Nanobody design against limonene-1,2-epoxide hydrolase

Target, limonene-1,2-epoxide hydrolase from Chloroflexota: MRSPAEVVNAFIAEWQQPRPDPARLASYFTEDAVYHNIPAQPVKGPEAIAAVFQGFLAQVESRGWEVLRQVADGNFVMNERIDRFAAGDRLIELPVAGAFEVRGERICAWRDYFDMNTWLKALSGS

Starting nanobody, numbered sequentially along the chain: QLQLVESGGGLVQAGGSLRLSCTASGSALLMGWFRQGPGKEREFVASILVAFGDIYYADSVKGRFTISRDNAKNTLYLQMNSLKSEDTAVYYCAAFAVDPSGKAATHWGKGTRVTVSS

Computed backbone of the complex, before any changes:
Amino acid sequence: MRSPAEVVNAFIAEWQQPRPDPARLASYFTEDAVYHNIPAQPVKGPEAIAAVFQGFLAQVESRGWEVLRQVADGNFVMNERIDRFAAGDRLIELPVAGAFEVRGERICAWRDYFDMNTWLKALSGS
Amino acid sequence: QLQLVESGGGLVQAGGSLRLSCTASGSALLMGWFRQGPGKEREFVASILVAFGDIYYADSVKGRFTISRDNAKNTLYLQMNSLKSEDTAVYYCAAFAVDPSGKAATHWGKGTRVTVSS
């Protein structure tokens, strides 16, 4: 049985591929899972989570998520990472602090904390 | 070529409300609103990361303006409440998108004028 940290590590490893499969990504989550990018509204359940990833990955490729630090305490895992994406010829590097809660070898809660200014720079042409 | 068409600008009294729309001809990774007031540089108002719905507002509009999107219509909205004379500007829709050749660029609408009278 994988530990909570091993579950999170496996999930992040999917993002080392340029276009991870949204259905495979969603399979890491419980039926009642809540995925919450803090600047957004929460997304509930694997079907909605897959749809969000499908929409995002239609526009970008992953260029690898780099975990800088990770700690685990029981079912709770936190990491500090840099999520790298390519939008065509434009590289976007997003520093993120993520919190995960794991139940039965699946993620039941995922909260990402990050600065939307990183995305704003792409929109403004900076 | 991604095209953006704004509408909904006009003259409104201070304290009033107005809703802007921006219809996009295709999908985008990011969309948002910028504005340029008389004698000022263009400034950021609000943005949305389309797939996730992540929203960011300029401090000057937080609590008064709401950005939203109708995915089926490819239409971005800006609901502007409690309008102040300082909100007088040309409002521009912006969209960051990748074309089929792999080039990423921000596309701009022509703008819609909002005038807030005292």

All structures and outcomes below are a model's predictions, and none was verified by measurement.

Candidate 1. The binder received two replacements, D to I at position 54 and A to G at position 104. The pair was computed to be about neutral, and the starting design was kept. D54 had hydrogen-bonded to target N37. I54 lost that contact but stayed against target P39, A40 and M116 and added F114. The backbone hydrogen bond from position 104 to target D89 survived, needing no side chain. Elsewhere, binder I55 lost its backbone bond to target P39, and binder F52 left target F53. The new nonpolar contact may have offset these losses.

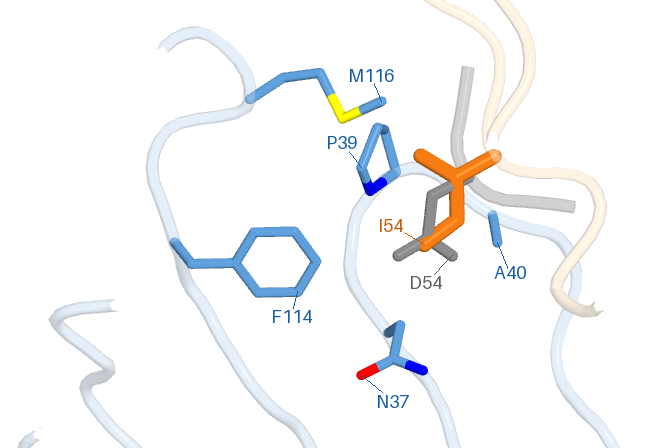
D to I at position 54 beside target N37, P39, A40, F114 and M116, with the old side chain gray, the new one orange and target residues blue. The close-ups each come from a single predicted structure, whose polar contacts are dashed; the text goes by what most predictions agree on, which may be fewer bonds.

Candidate 2. L to E at position 49 was combined with A to L at position 94. This candidate ranked far worse and was dropped. L49 had rested on target W119, while A94 had only grazed target L123. The model could not place the variant reliably, so there were no new contacts to compare. A charge beside the tryptophan or extra bulk at position 94 could each have been responsible.

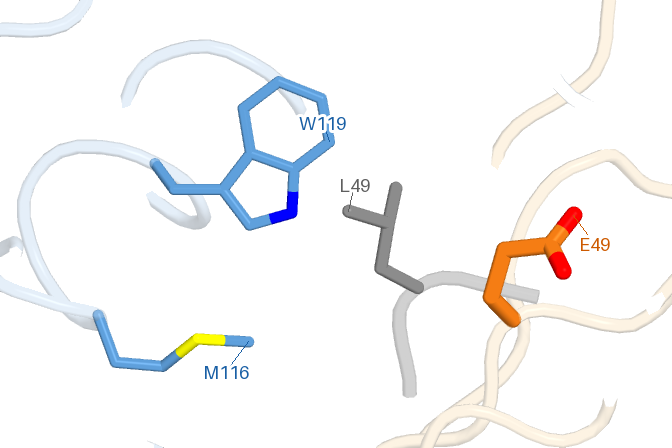
L to E at position 49, with target M116 and W119.

Candidate 3. D to I at position 54 returned, now with I to T at position 55. Together they were predicted to boost binding, and this became the best design so far. I54 gave up the hydrogen bond but still lay against target N37, P39, A40 and M116, and it reached F114, a suitable partner for a nonpolar side chain. T55 had no lasting target contact in place of the old backbone bond to P39, and binder F52 again left target F53. The contacts did little to explain the advantage over candidate 1, although keeping N37 may have mattered.

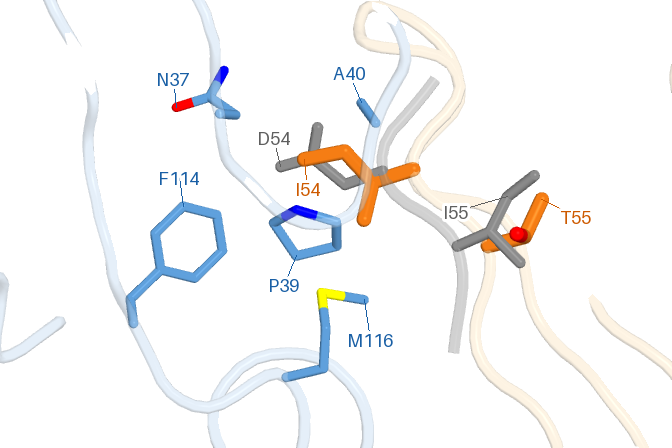
D to I at position 54 and I to T at position 55, with target N37, P39, A40, F114 and M116.

Candidate 4. The replacements were A to D at position 95 and G to Y at position 102. They were expected to hurt greatly, and neither was kept. A95 had lightly brushed target L123, and G102 had shared a backbone hydrogen bond with target D89. No dependable binding arrangement emerged. Aspartate may have been poorly accommodated near the leucine, or tyrosine may have crowded the target loop.

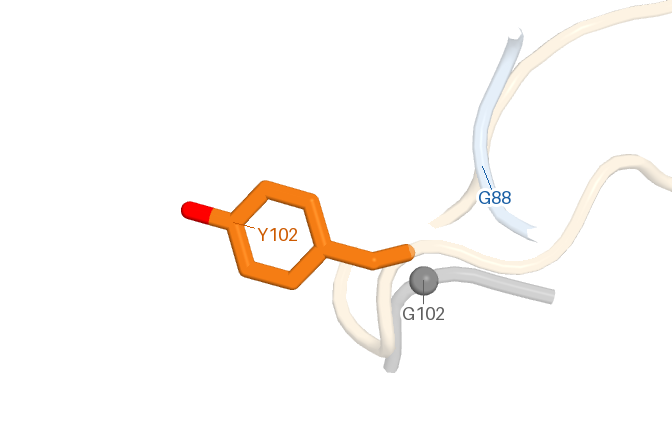
G to Y at position 102, with target G88.

Candidate 5. S to F at position 47 was tried alone. It was computed to be favorable and was carried forward. The small serine had scarcely reached target L123, whereas the phenylalanine lay across target M116, W119, L120 and L123. Binder L30 also gained target A122. These residues form a hydrophobic helix face, and the ring probably covered surface that serine had left open.

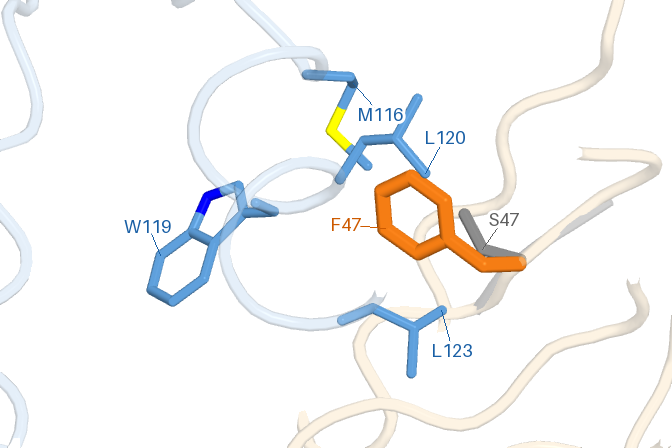
S to F at position 47, with target M116, W119, L120 and L123.

Candidate 6. L to I at position 30 came with L to E at position 49. The combination was predicted to diminish binding sharply and was discarded. L30 had sat against target W119, A122 and L123, but I30 only skimmed L123 and S124. E49 kept target W119 and added L120 and L123, probably poor surroundings for a carboxylate. The binder shifted as well: its F52 gained target N37, F114 and W119, while its L29 lost target F56 and V60 and its F34 lost target L123.

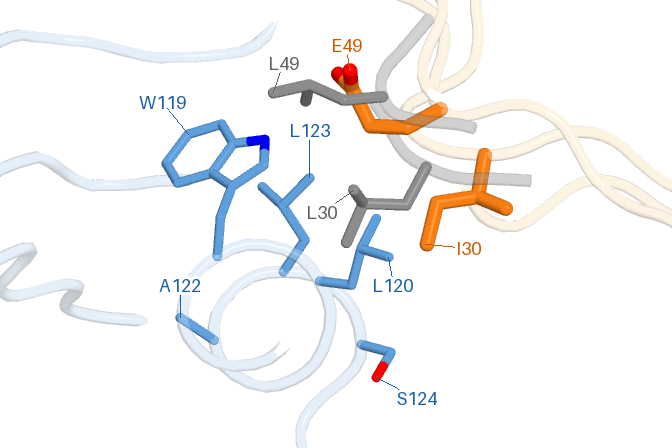
L to E at position 49 and L to I at position 30, with target W119, L120, A122, L123 and S124.

Candidate 7. A to V at position 51 and V to N at position 98 were made together. They ranked far worse than the best design so far. V51 met the same target residues as alanine had, G55 and F56. N98 exchanged valine's packing against target A87 and G88 for a hydrogen bond to the G88 backbone. Binder K103 and A104 gained contacts with that loop, but binder I54 lost target N37 and binder T106 lost its bond to target A122. Lost packing at position 98 was a plausible cause, though its effect was not isolated.

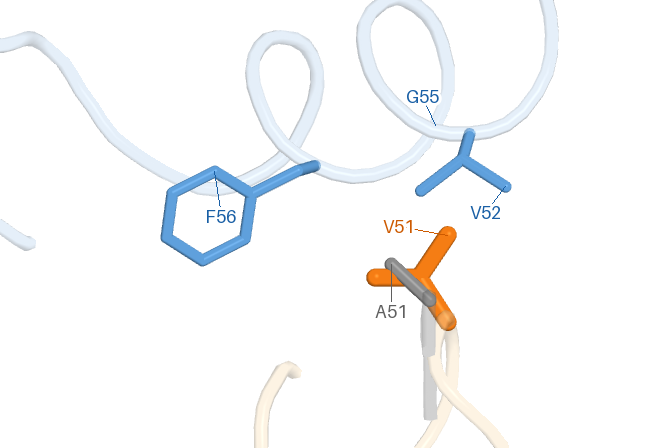
A to V at position 51, with target V52, G55 and F56.

Candidate 8. The single replacement was I to N at position 54. It was computed to be unfavorable, so isoleucine stayed. I54 had fitted against target N37, P39, A40, F114 and M116, while N54 made only glancing contact with P39, A40 and M116. Binder T106 also lost its bond to target A122. New contacts from binder L49 to target M116 and from the binder V98 backbone to target Q59 apparently did not compensate.

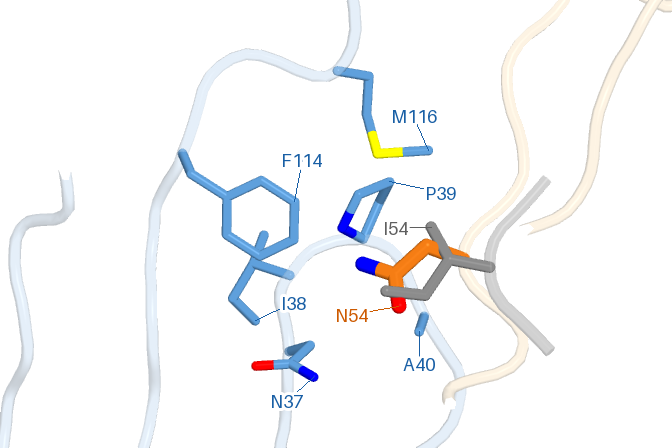
I to N at position 54, with target N37, I38, P39, A40, F114 and M116.

Candidate 9. A to S at position 104 was made on its own. It ranked about the same and was not adopted. Serine retained the backbone bond to target D89 and added hydrogen bonds to D89 and the backbone of target A87, while binder I54 lost target P39. That loss, or the cost of drawing polar groups away from water, may have cancelled the gain.

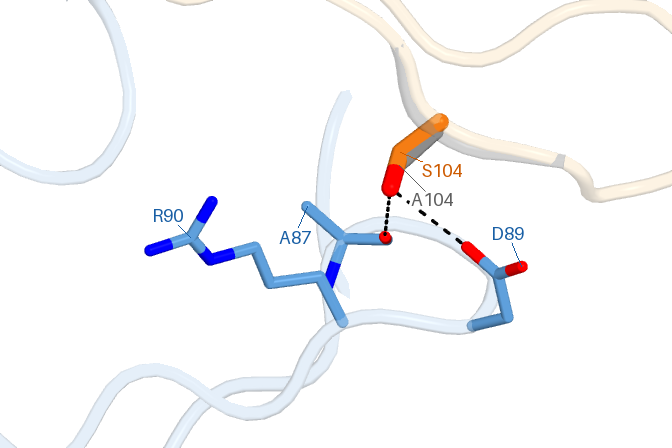
A to S at position 104, with target A87, D89 and R90.

Candidate 10. F to I at position 52 was paired with F to Y at position 96. These replacements were expected to hurt badly and were set aside. F52 had reached target Y35, V52 and F56, of which the smaller isoleucine kept only F56. Y96 held target A122 and L123 but lost A87 and R90, although binder A104 picked up R90. Both positions shed packing, so either could have driven the result.

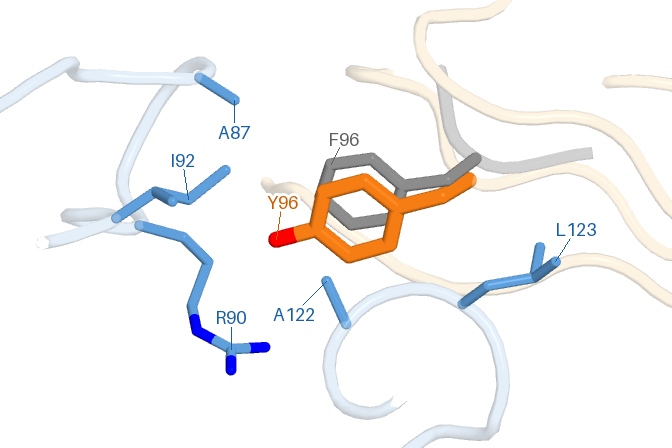
F to Y at position 96, with target A87, R90, I92, A122 and L123.

Candidate 11. I to N at position 54 and A to S at position 104 were now combined. The pair was predicted to boost binding, giving a new best design so far, although neither had helped alone. N54 lacked isoleucine's contacts with target N37 and P39, but this time settled against A40, F114 and M116. S104 bonded to target A87 and D89 as before. Binder L49 gained target F114, binder F52 gained target N37, and binder Y56 hydrogen-bonded to target N117, while binder A51 lost target G55. The replacements may have jointly allowed a better fit across the site.

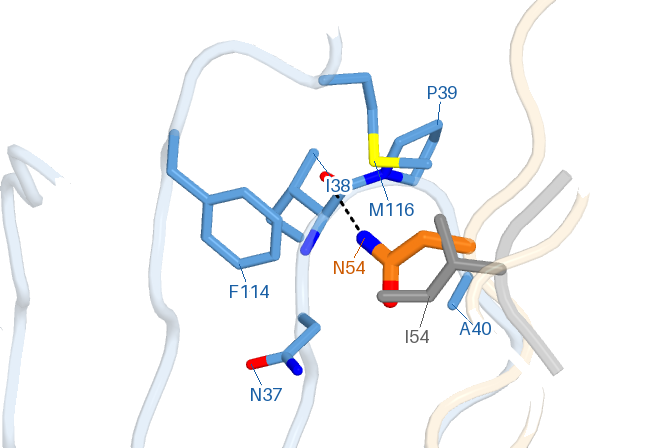
I to N at position 54, among target N37, I38, P39, A40, F114 and M116.

Candidate 12. L to N at position 29 was the only replacement. Computed to be strongly unfavorable, it was not kept. L29 had nestled among target F56, Q59, V60 and W119, and the variant gave no trustworthy complex. Asparagine is close to leucine in size, so its polarity was the likely problem in this mostly hydrophobic patch.

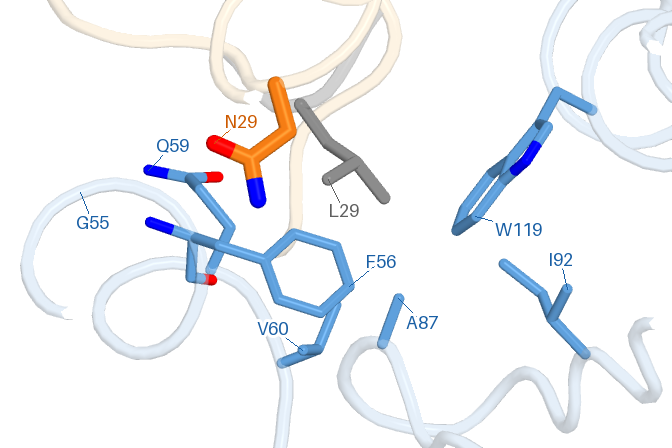
L to N at position 29, laid onto the earlier design's pose, with target residues including F56, Q59, V60 and W119.

Candidate 13. L to V at position 30 accompanied G to S at position 102. The candidate ranked worse and was dropped. The shorter valine kept target W119 and L123 but lost A122, while S102 preserved the backbone bond to target D89. Binder L49 and A94 gained packing, yet binder F52 lost target Y35 and N37, and binder N54 lost target F114. These losses may have outweighed the gains.

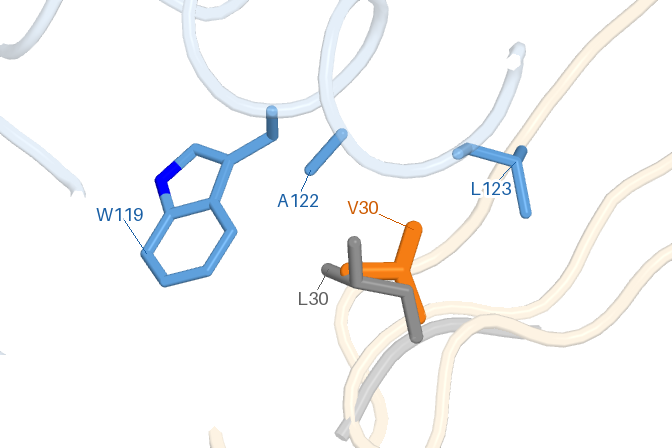
L to V at position 30, with target W119, A122 and L123.

Candidate 14. The binder was given L to A at position 49 and V to T at position 98. They were predicted to diminish binding greatly, leaving the best design so far unchanged. L49 had contacted target F114 and W119, and V98 target A87 and G88. The variant's placement was too uncertain to interpret. Both replacements removed nonpolar surface, a possible reason for the outcome.

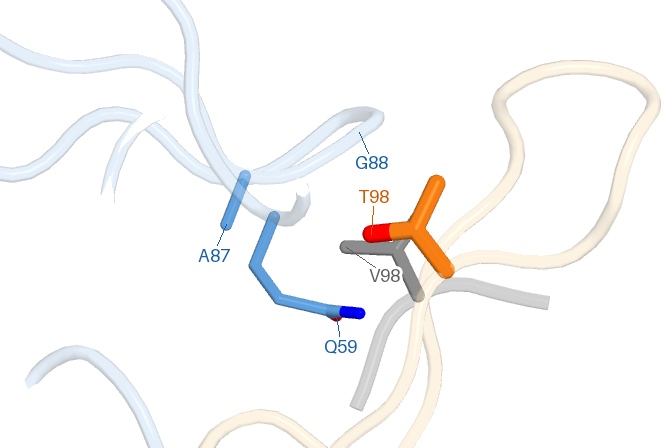
V to T at position 98, with target Q59, A87 and G88.

Candidate 15. A to G at position 95 was tried with K to N at position 103. The pair was expected to hurt and was not retained. Position 95 remained in faint contact with target L123, and N103 lost lysine's marginal contact with target D89. Farther away, binder L29 lost target W119 and binder N54 lost target F114. The local contacts explained little, though glycine's flexibility or the loss of a positive charge near D89 may have contributed.

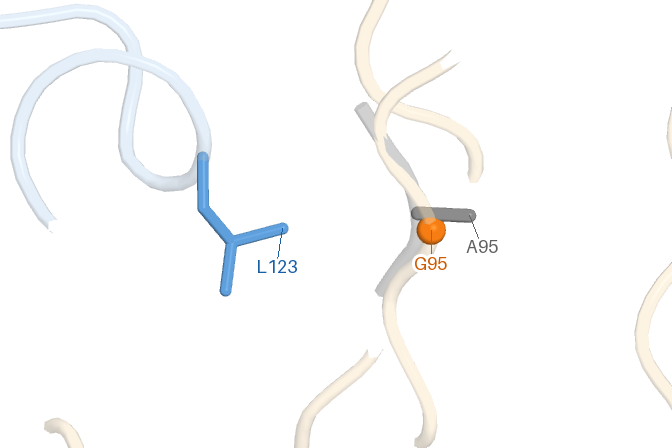
A to G at position 95, with target L123.

Candidate 11 was the best design overall, ranking far better than the start, with a confidently predicted interface. It carried S to F at position 47, D to N at position 54, I to T at position 55 and A to S at position 104.

Final sequence: QLQLVESGGGLVQAGGSLRLSCTASGSALLMGWFRQGPGKEREFVAFILVAFGNTYYADSVKGRFTISRDNAKNTLYLQMNSLKSEDTAVYYCAAFAVDPSGKSATHWGKGTRVTVSS

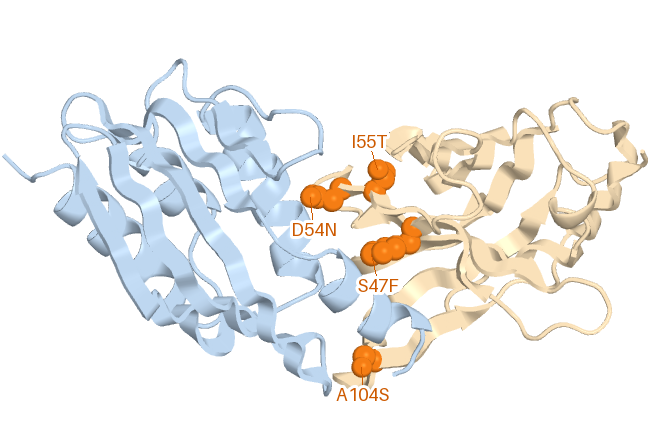
The final complex, with the target pale blue, the binder pale orange and side chains that differ from the start as orange spheres.

The predictions favored hydrophobic coverage of the target helix bearing M116, W119, L120 and L123, most clearly by phenylalanine at binder position 47, alongside leucines at 30 and 49. Around target F56, they favored leucine at binder position 29 and, less certainly, phenylalanine at 52. At the target loop from A87 to R90, the preferred design used binder F96 and V98 for packing and G102 and S104 for hydrogen bonds. Binder N54 and S104 were favored only together. The predictions argued against a polar residue at position 29. On the evidence of paired replacements only, they also argued against charge or truncation at 49, polarity at 98, beta-branched residues at 30, and replacing the phenylalanines at 52 and 96.